Shaping an antibody to a charged and hydrophobic face of a histidine-containing protein

A surface that sets charged groups beside hydrophobic ones poses a chemical problem. A binder gains by covering the nonpolar side chains, but each charge it covers loses water and needs compensation. The target here, a histidine-containing protein classed as a transferase, has such a surface, and the binder is an antibody Fv. Every structure and every binding outcome described here is computed, not measured.

The target sequence is: MIEFKVCIKSTDDANKFVQKNSRFKDYDGDYIFGRYVIDFCSILGVLSVGIGKPCRVIYHCDNIELCNKYKEAIKEWIVEE

The starting design is: VH: EVQLVESGGGLVQPGGSLRLSCAASGFTEPPPQSSWVRQAPGKGLEWVATILRVEGITYYLDSVKGRFTISRDSSKNTLYLQMNSLRAEDTAVYYCAPDGPDGFFYWGQGTLVTVSS VL: DIQMTQSPSSLSASVGDRVTITCKASQNIRRWLAWYQQKPGKAPKTLIYLSSTLHTGVPSRFSGSGSGTDFTLTISSLQPEDFATYFCLQARDVPFTFGQGTKVEIK

This is the structural model for those sequences.
């Protein structure tokens, strides 16, 4: 499993983010803000919990190569701690 | 404590209009979404519309799209449902549900809308 | 649209019985499933969300399980105040859809 901090800054970015996540849905992914845990493939969920805030994304995959591909796919939204 | 008070229901003829209101108080944080859910007499629950706090994005049940408009006045903590071109099948108790994307946690007591000649 | 099929549509039970109600989704909704209790003339009351998380103040005799398409609400020892209609809700995507309900009646 791998975790990142991400920041989705616009509605367009939210759509892109969810579209990219849909290519990785063989394993579960969670988008987390505060108490809210959202399916990372849910555009309504991602939009609902807010835009412009740091959130956590967790990809529940043990395959290192697939985790690296996922990191590369979402790298434009990853923020440093 | 969270309190929700729906109002604006009543008897109306087909083709008529009503505006429902839901006054909310007691939230420590603004809910990320607010919805209307209805229940026809003796029937199950049916989601009607949702408005997101972020950017005011709206979603509607197909059968009410174009006739109903969900809106929110954040300064009054009030959710609205403007219902136009009402039909007999819109007869129901309407509940407001200001909640998160993980479910409807708070429900008002409902306001009855009756559409009949 | 995601359809929710709830069963049974009604059941009769005695105080103290273990009651199980099921809900099946037409698509994978992971854990985005909630359960509600409604008594006649009253608004629904939230029991469970995220498939298995008890809402604040809900008695521990209520439990939920399942993920994906098959979900279960269990009342471990039925109490007199539990005679009501129970609904499931998929909360994953619009249109949000409810099961048709399960009426739990006293035997």
């Amino acid at each position: 499993m791998i975790e990142f901090k991400v920041c989705i800054k616009s509605t367009d970015d939210a759509n892109k983010f969810v579209q990219k996540n849909s290519r990785f849905k063989d394993y579960d992914g969670d988008y987390i803000f505060g108490r809210y845990v959202i399916d990372f493939c849910s555009i309504l969920g991602v939009l609902s919990v807010g835009i412009g805030k740091p959130c956590r994304v967790i990809y529940h995959c043990d395959n290192i190569e697939l985790c690296n591909k996922y990191k590369e796919a979402i790298k434009e939204w990853i923020v440093e701690e | 404590e969270v309190q929700l008070v729906e109002s604006g229901g009543g008897l109306v003829q087909p083709g008529g209009s009503l505006r429902l209101s839901c006054a909310a108080s007691g939230f420590t944080e603004p809910p990320p979404q607010s919805s209307w859910v209805r229940q026809a007499p003796g029937k199950g629950l049916e989601w009607v519309a949702t408005i997101l706090r972020v950017e005011g994005i709206t979603y509607y049940l197909d059968s009410v799209k174009g006739r109903f408009t969900i809106s929110r006045d954040s300064s009054k903590n009030t959710l609205y449902l403007q219902m136009n071109s009402l039909r007999a099948e819109d007869t129901a108790v309407y509940y407001c549900a200001p909640d998160g994307p993980d479910g409807f946690f708070y429900w008002g007591q409902g306001t009855l809308v009756t559409v009949s000649s | 649209d995601i359809q929710m099929t709830q069963s049974p549509s009604s059941l009769s039970a005695s105080v103290g019985d273990r009651v199980t109600i099921t809900c099946k989704a037409s698509q994978n909704i992971r854990r985005w499933l909630a359960w509600y209790q409604q008594k006649p003339g009253k608004a629904p009351k939230t029991l469970i969300y995220l498939s298995s998380t008890l809402h604040t103040g809900v008695p521990s005799r209520f439990s939920g399980s399942g993920s994906g398409t098959d979900f279960t609400l269990t009342i471990s020892s039925l109490q007199p105040e539990d005679f009501a209609t129970y609904f499931c809700l998929q909360a994953r995507d619009v249109p949000f859809t409810f099961g048709q309900g399960t009426k739990v009646e006293i035997k």

Residues are numbered sequentially along each chain, not by an antibody convention. The target offers a strand running through Y36, V37, I38 and D39, preceded by R35, with the acidic D28 and D30 nearby. A helix contributes L44, L47, S48 and V49. At the start, the light chain lies mainly over the acidic residues and the strand, while the heavy chain covers much of the helix and reaches R35 and Y36. Each variant is built on, and compared with, the best design so far, called the incumbent.

The first variant changes light-chain R to S at position 92, in CDR-L3, where the arginine forms a salt bridge with target D39. Of the two designs, the incumbent is predicted to be the better binder. The variant has no reliable modelled pose, so its contacts cannot be read. Serine is probably too short to keep in touch with D39.

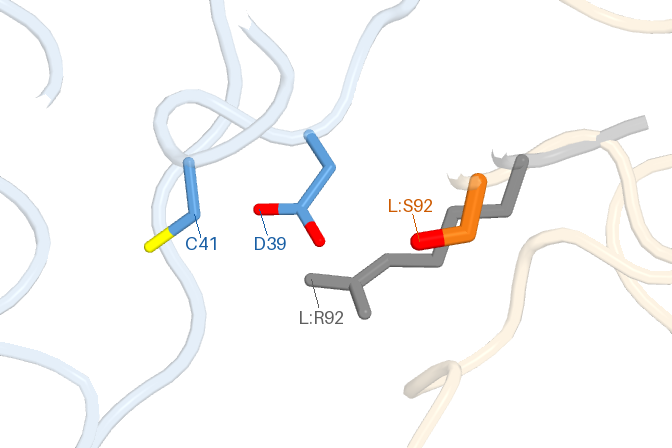
Light-chain R to S at position 92 near target D39 and C41, with the old side chain gray, the new one orange and target residues blue. Dashes in these pictures mark polar contacts in a single prediction; the text follows the consensus of the predictions, so the two can differ.

Next comes heavy-chain P to S at position 32, in CDR-H1. The proline rests against target Y36. As a result of this mutation, predicted affinity decreases sharply, and the antibody cannot be placed with confidence. Proline both restrains a backbone and offers a nonpolar ring, and losing either property could account for the result.

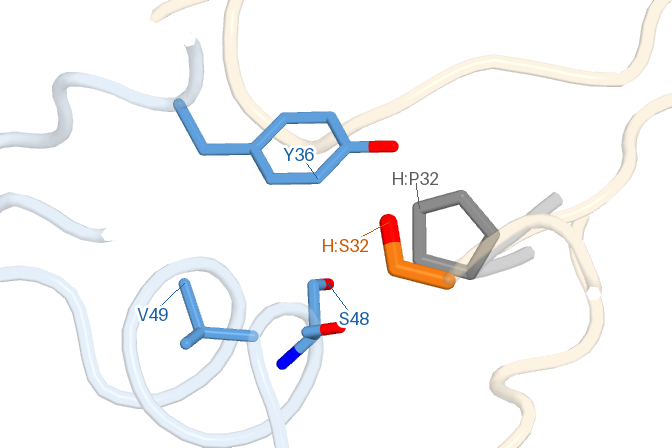
Heavy-chain P to S at position 32, with target Y36, S48 and V49.

Another variant changes light-chain R to K at position 30, in CDR-L1. This arginine lies against target D28 and D39, pairs with their charges and that of D30, and hydrogen-bonds to the backbone of G29. In the model, the variant seems to bind about as strongly as the incumbent, which stays. Lysine keeps the packing and salt bridges with D28 and D39 but gives up D30 and G29. A long, positive side chain appears sufficient in this setting.

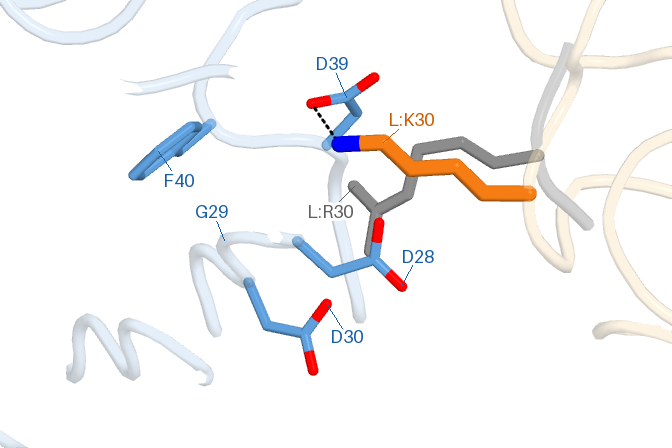
Light-chain R to K at position 30, with target D28, G29, D30, D39 and F40.

The following variant combines heavy-chain P to N at position 32, Y to S at position 59 and F to D at position 105. The original residues contact target Y36, L44 and R35, respectively. The predictions make the incumbent the better binder of the two, and yield no trustworthy pose for the variant. Each mutation trades a ring for a small polar group, so lost packing is a plausible cause, though the blame cannot be divided.

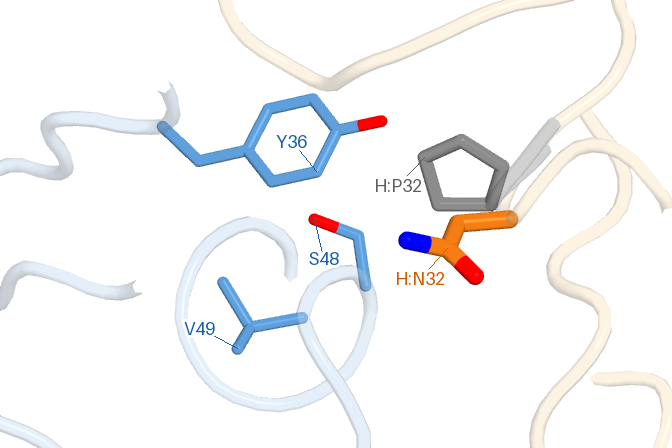
Heavy-chain P to N at position 32, with target Y36, S48 and V49.

Back in CDR-L1, light-chain R is changed to F at position 31, where the arginine forms a salt bridge with target D30. With this mutation, computed affinity increases, and the variant becomes the incumbent. The phenylalanine settles against target V37. Elsewhere, heavy-chain E55, I57 and D102 gain packing on target T11, L47 and Y36, respectively, while light-chain R30 loses its salt bridge to D39. Covering a hydrophobic side chain may be worth more here than an ion pair that competes with water, and the distant changes suggest a small shift in how the antibody sits.

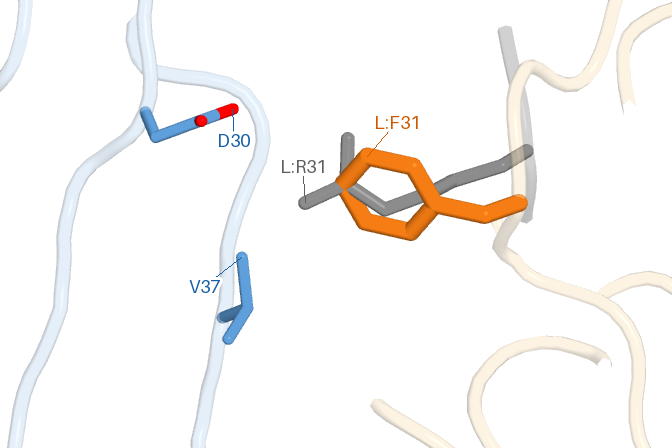
Light-chain R to F at position 31, with target D30 and V37.

With light-chain F31 in place, heavy-chain D is changed to N at position 102, in CDR-H3. The aspartate pairs with target R35 and lies against Y36. The variant appears, by prediction, to bind more strongly than the incumbent, and replaces it. Asparagine exchanges those contacts for a hydrogen bond to the backbone of target V37, and heavy-chain P101 loses contact with target G45. An amide can donate a hydrogen bond, which a carboxylate cannot, and costs less to remove from water. Both properties may suit a position next to the strand.

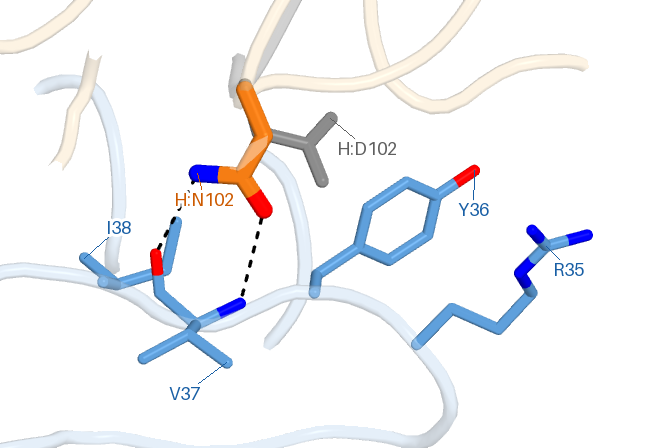
Heavy-chain D to N at position 102, with target R35, Y36, V37 and I38.

The neighboring mutation is heavy-chain P to R at position 101. Here the proline nestles against target Y36 and I38. Between incumbent and variant, the incumbent is by far the better predicted binder. No dependable pose emerges for the variant. A long, charged side chain probably fits poorly in this nonpolar spot, and the loop also loses the proline's stiffness.

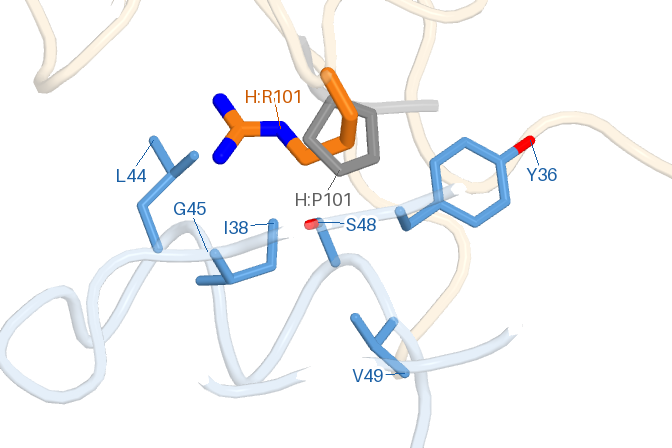
Heavy-chain P to R at position 101, with target Y36, I38, L44, G45, S48 and V49.

The next variant joins heavy-chain Y to N at position 59 and D to R at position 99 with light-chain R to K at position 30. In the incumbent, heavy-chain Y59 contacts target L44, heavy-chain D99 grazes Y36, and light-chain R30 pairs with D28 and D30. Together the mutations lower predicted affinity greatly, and the binding geometry becomes uncertain. Because the lysine was tolerated alone in the starting design, suspicion falls on the heavy chain, which loses an aromatic contact and gains a positive charge that might repel target R35.

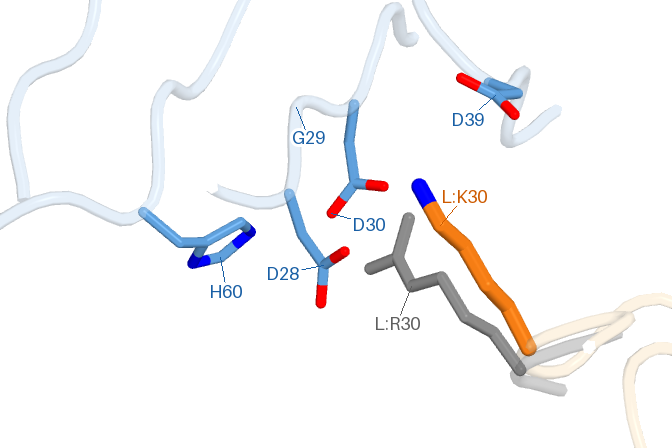
Light-chain R to K at position 30, with the variant laid onto the earlier design's pose, beside target D28, G29, D30, D39 and H60.

Another combination changes heavy-chain E to D at position 29, heavy-chain D to N at position 99 and light-chain F to I at position 96. The glutamate has no lasting target contact, the aspartate grazes target Y36, and the phenylalanine lies against L44. The model suggests that this variant binds less strongly than the incumbent. Heavy-chain D29 only brushes target R35, and neither heavy-chain N99 nor light-chain I96 holds a contact. Heavy-chain Q33 gains packing on target S48, while heavy-chain V54 leaves I51 and heavy-chain R53 moves away from the like-charged K53. Uncovering L44 may contribute, but no mutation is isolated.

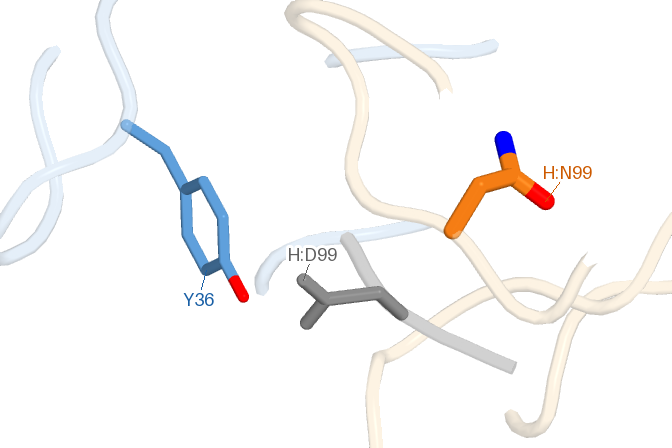
Heavy-chain D to N at position 99, with target Y36.

In CDR-H2, heavy-chain E is changed to D at position 55, where the glutamate rests on target T11. Neither design is predicted to be the better binder, so the incumbent is kept. The shorter aspartate scarcely reaches T11, which suggests that this contact contributes little.

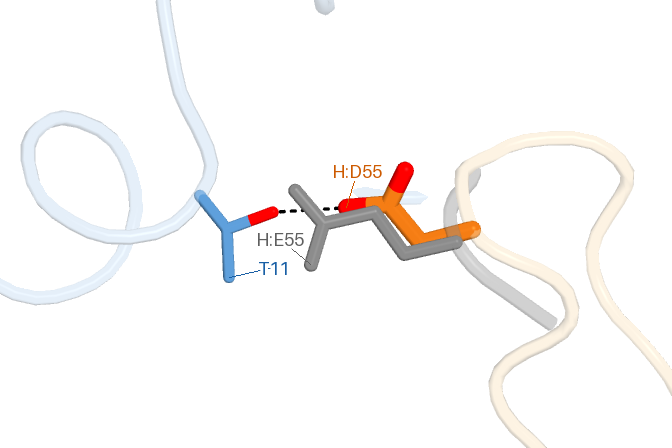
Heavy-chain E to D at position 55, with target T11.

A further variant carries heavy-chain I to L at position 57, heavy-chain D to T at position 99 and light-chain Y to H at framework position 49. The isoleucine contacts target L47, the aspartate grazes Y36, and the tyrosine has no regular contact. As a result, modelled affinity falls steeply. The leucine only skims L47, and the threonine and histidine make no lasting contact, although heavy-chain Q33 and F105 gain packing on target S48 and R35. These modest changes do not readily explain so large a loss. The mutations might instead disturb the support of the loops.

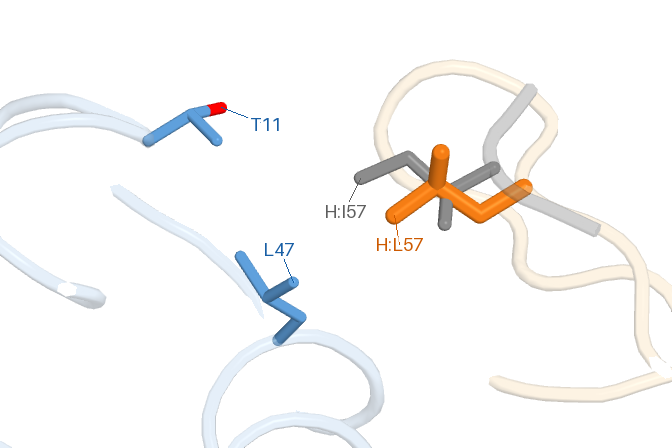
Heavy-chain I to L at position 57, with target T11 and L47.

In CDR-L2, light-chain L is changed to M at position 50. The leucine sits against target V37. The variant is expected to bind much less strongly than the incumbent. Methionine still contacts V37, so the contacts do not explain the loss. The branched, less flexible leucine may simply fit better.

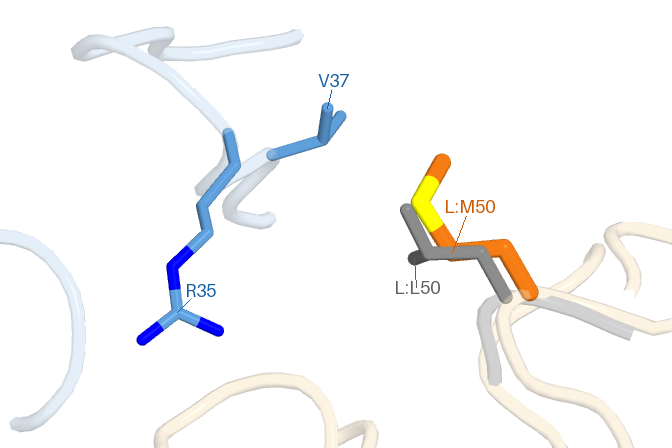
Light-chain L to M at position 50, with target R35 and V37.

The next variant makes light-chain mutations W to F at position 32, H to W at position 55 and R to Y at position 92. The tryptophan covers target V37, I38 and D39 and hydrogen-bonds to the V37 backbone, the histidine has no stable contact, and the arginine pairs with D39. Of the two designs, the variant is predicted to be much the better binder, and it becomes the incumbent.

Light-chain F32 keeps the packing without the hydrogen bond, W55 reaches target R35, and Y92 lies against D39. Heavy-chain Q33 and F105 gain packing on target S48 and R35, and light-chain R30 gains a hydrogen bond to the G29 backbone. Aromatic faces suit arginine's flat, positive group, so enclosing R35 may help, though the credit belongs to the set. Compared with the earlier serine, the tyrosine suggests that position 92 needs bulk more than charge.

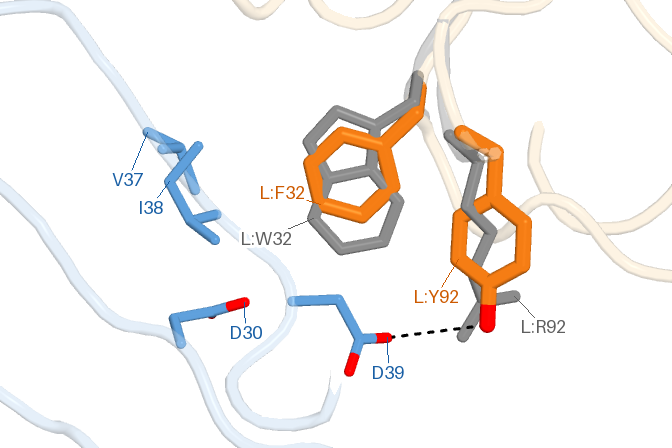
Light-chain W to F at position 32 and R to Y at position 92, with target D30, V37, I38 and D39.

From this new incumbent come heavy-chain L to F at position 52, heavy-chain R to H at position 53 and light-chain Y to G at position 49. The leucine contacts target L44, L47 and S48, the arginine sits near the like-charged K53, and the tyrosine just touches R35. These mutations cause a large decrease in predicted affinity. The phenylalanine keeps L44 and S48 but loses L47, and the histidine and glycine hold no contact. Heavy-chain Q33 loses its hydrogen bond and packing with target S48, and heavy-chain E55 leaves T11. Any relief of repulsion seems outweighed, perhaps by a poorer fit on the helix or a gap where the framework tyrosine stood.

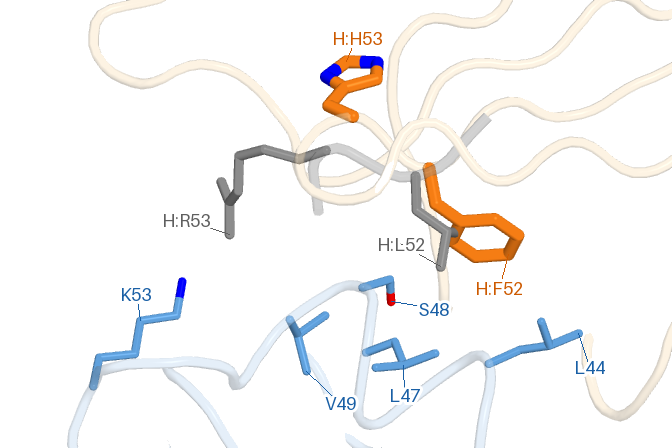
Heavy-chain L to F at position 52 and R to H at position 53, with target L44, L47, S48, V49 and K53.

Another variant changes heavy-chain N to I at position 102, light-chain R to Y at position 30 and light-chain W to Q at position 55. The asparagine bonds to the backbone of target V37, the arginine engages D28, G29, D30 and D39, and the tryptophan covers R35. The computed result is that the variant binds far less strongly than the incumbent, and no pose can be assigned with confidence. It removes a side-chain hydrogen-bond donor, a positive charge and an aromatic face at once, and any of these could matter.

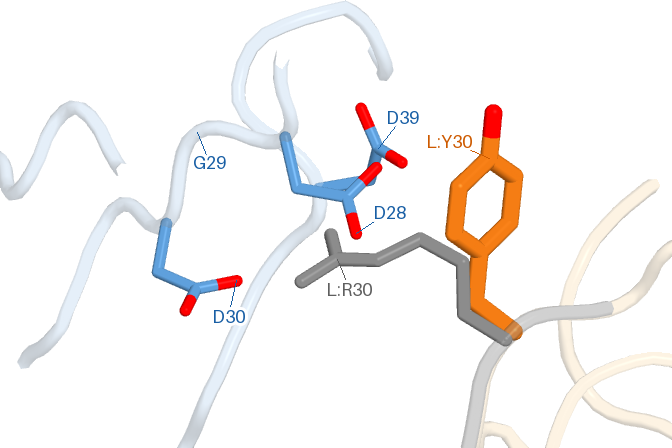
Light-chain R to Y at position 30, with the variant laid onto the earlier design's pose, beside target D28, G29, D30 and D39.

The best design overall therefore carries heavy-chain N102 and light-chain F31, F32, W55 and Y92. It is predicted to bind far more strongly than the starting design, with a confidently modelled interface.

Its sequence is: VH: EVQLVESGGGLVQPGGSLRLSCAASGFTEPPPQSSWVRQAPGKGLEWVATILRVEGITYYLDSVKGRFTISRDSSKNTLYLQMNSLRAEDTAVYYCAPDGPNGFFYWGQGTLVTVSS VL: DIQMTQSPSSLSASVGDRVTITCKASQNIRFFLAWYQQKPGKAPKTLIYLSSTLWTGVPSRFSGSGSGTDFTLTISSLQPEDFATYFCLQAYDVPFTFGQGTKVEIK

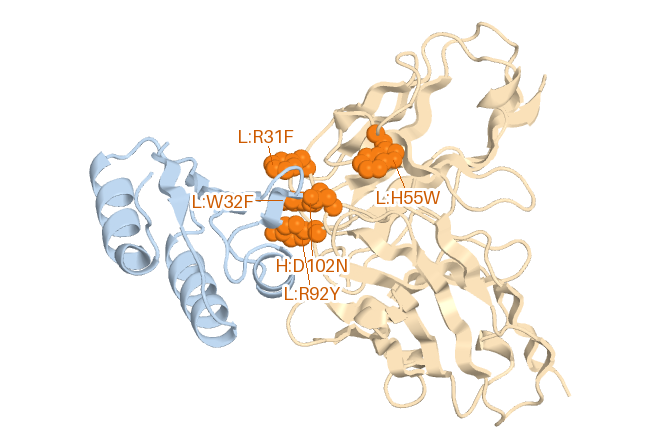
The whole final complex, with the target pale blue, the binder pale orange and the side chains that differ from the start as orange spheres.

Against this target, the predictions favor close, largely uncharged cover of the strand. Light-chain F31, F32 and L50 surround target V37, light-chain Y92 lies on D39, heavy-chain P32 and P101 meet Y36, and the amide of heavy-chain N102 bonds to the backbone. On the target helix, they favor keeping heavy-chain L52 and Y59 and light-chain F96 around L44, although these were changed only in combinations.

The favored design uses charge selectively. Light-chain position 30 supplies a positive side chain to the target's acidic cluster. Target R35 is met by aromatic light-chain W55 and heavy-chain F105, and by heavy-chain D99, which in the final model pairs with it and hydrogen-bonds to Y36.

The predictions argue against replacing heavy-chain P32 or P101 with polar or charged residues, shrinking light-chain position 92, or putting methionine at light-chain position 50. Every combination that altered heavy-chain D99 or light-chain Y49 also fared worse, so both deserve caution. Nor do the predictions favor keeping a salt bridge for its own sake: at light-chain position 31 and heavy-chain position 102, a well-placed neutral side chain is expected to do better.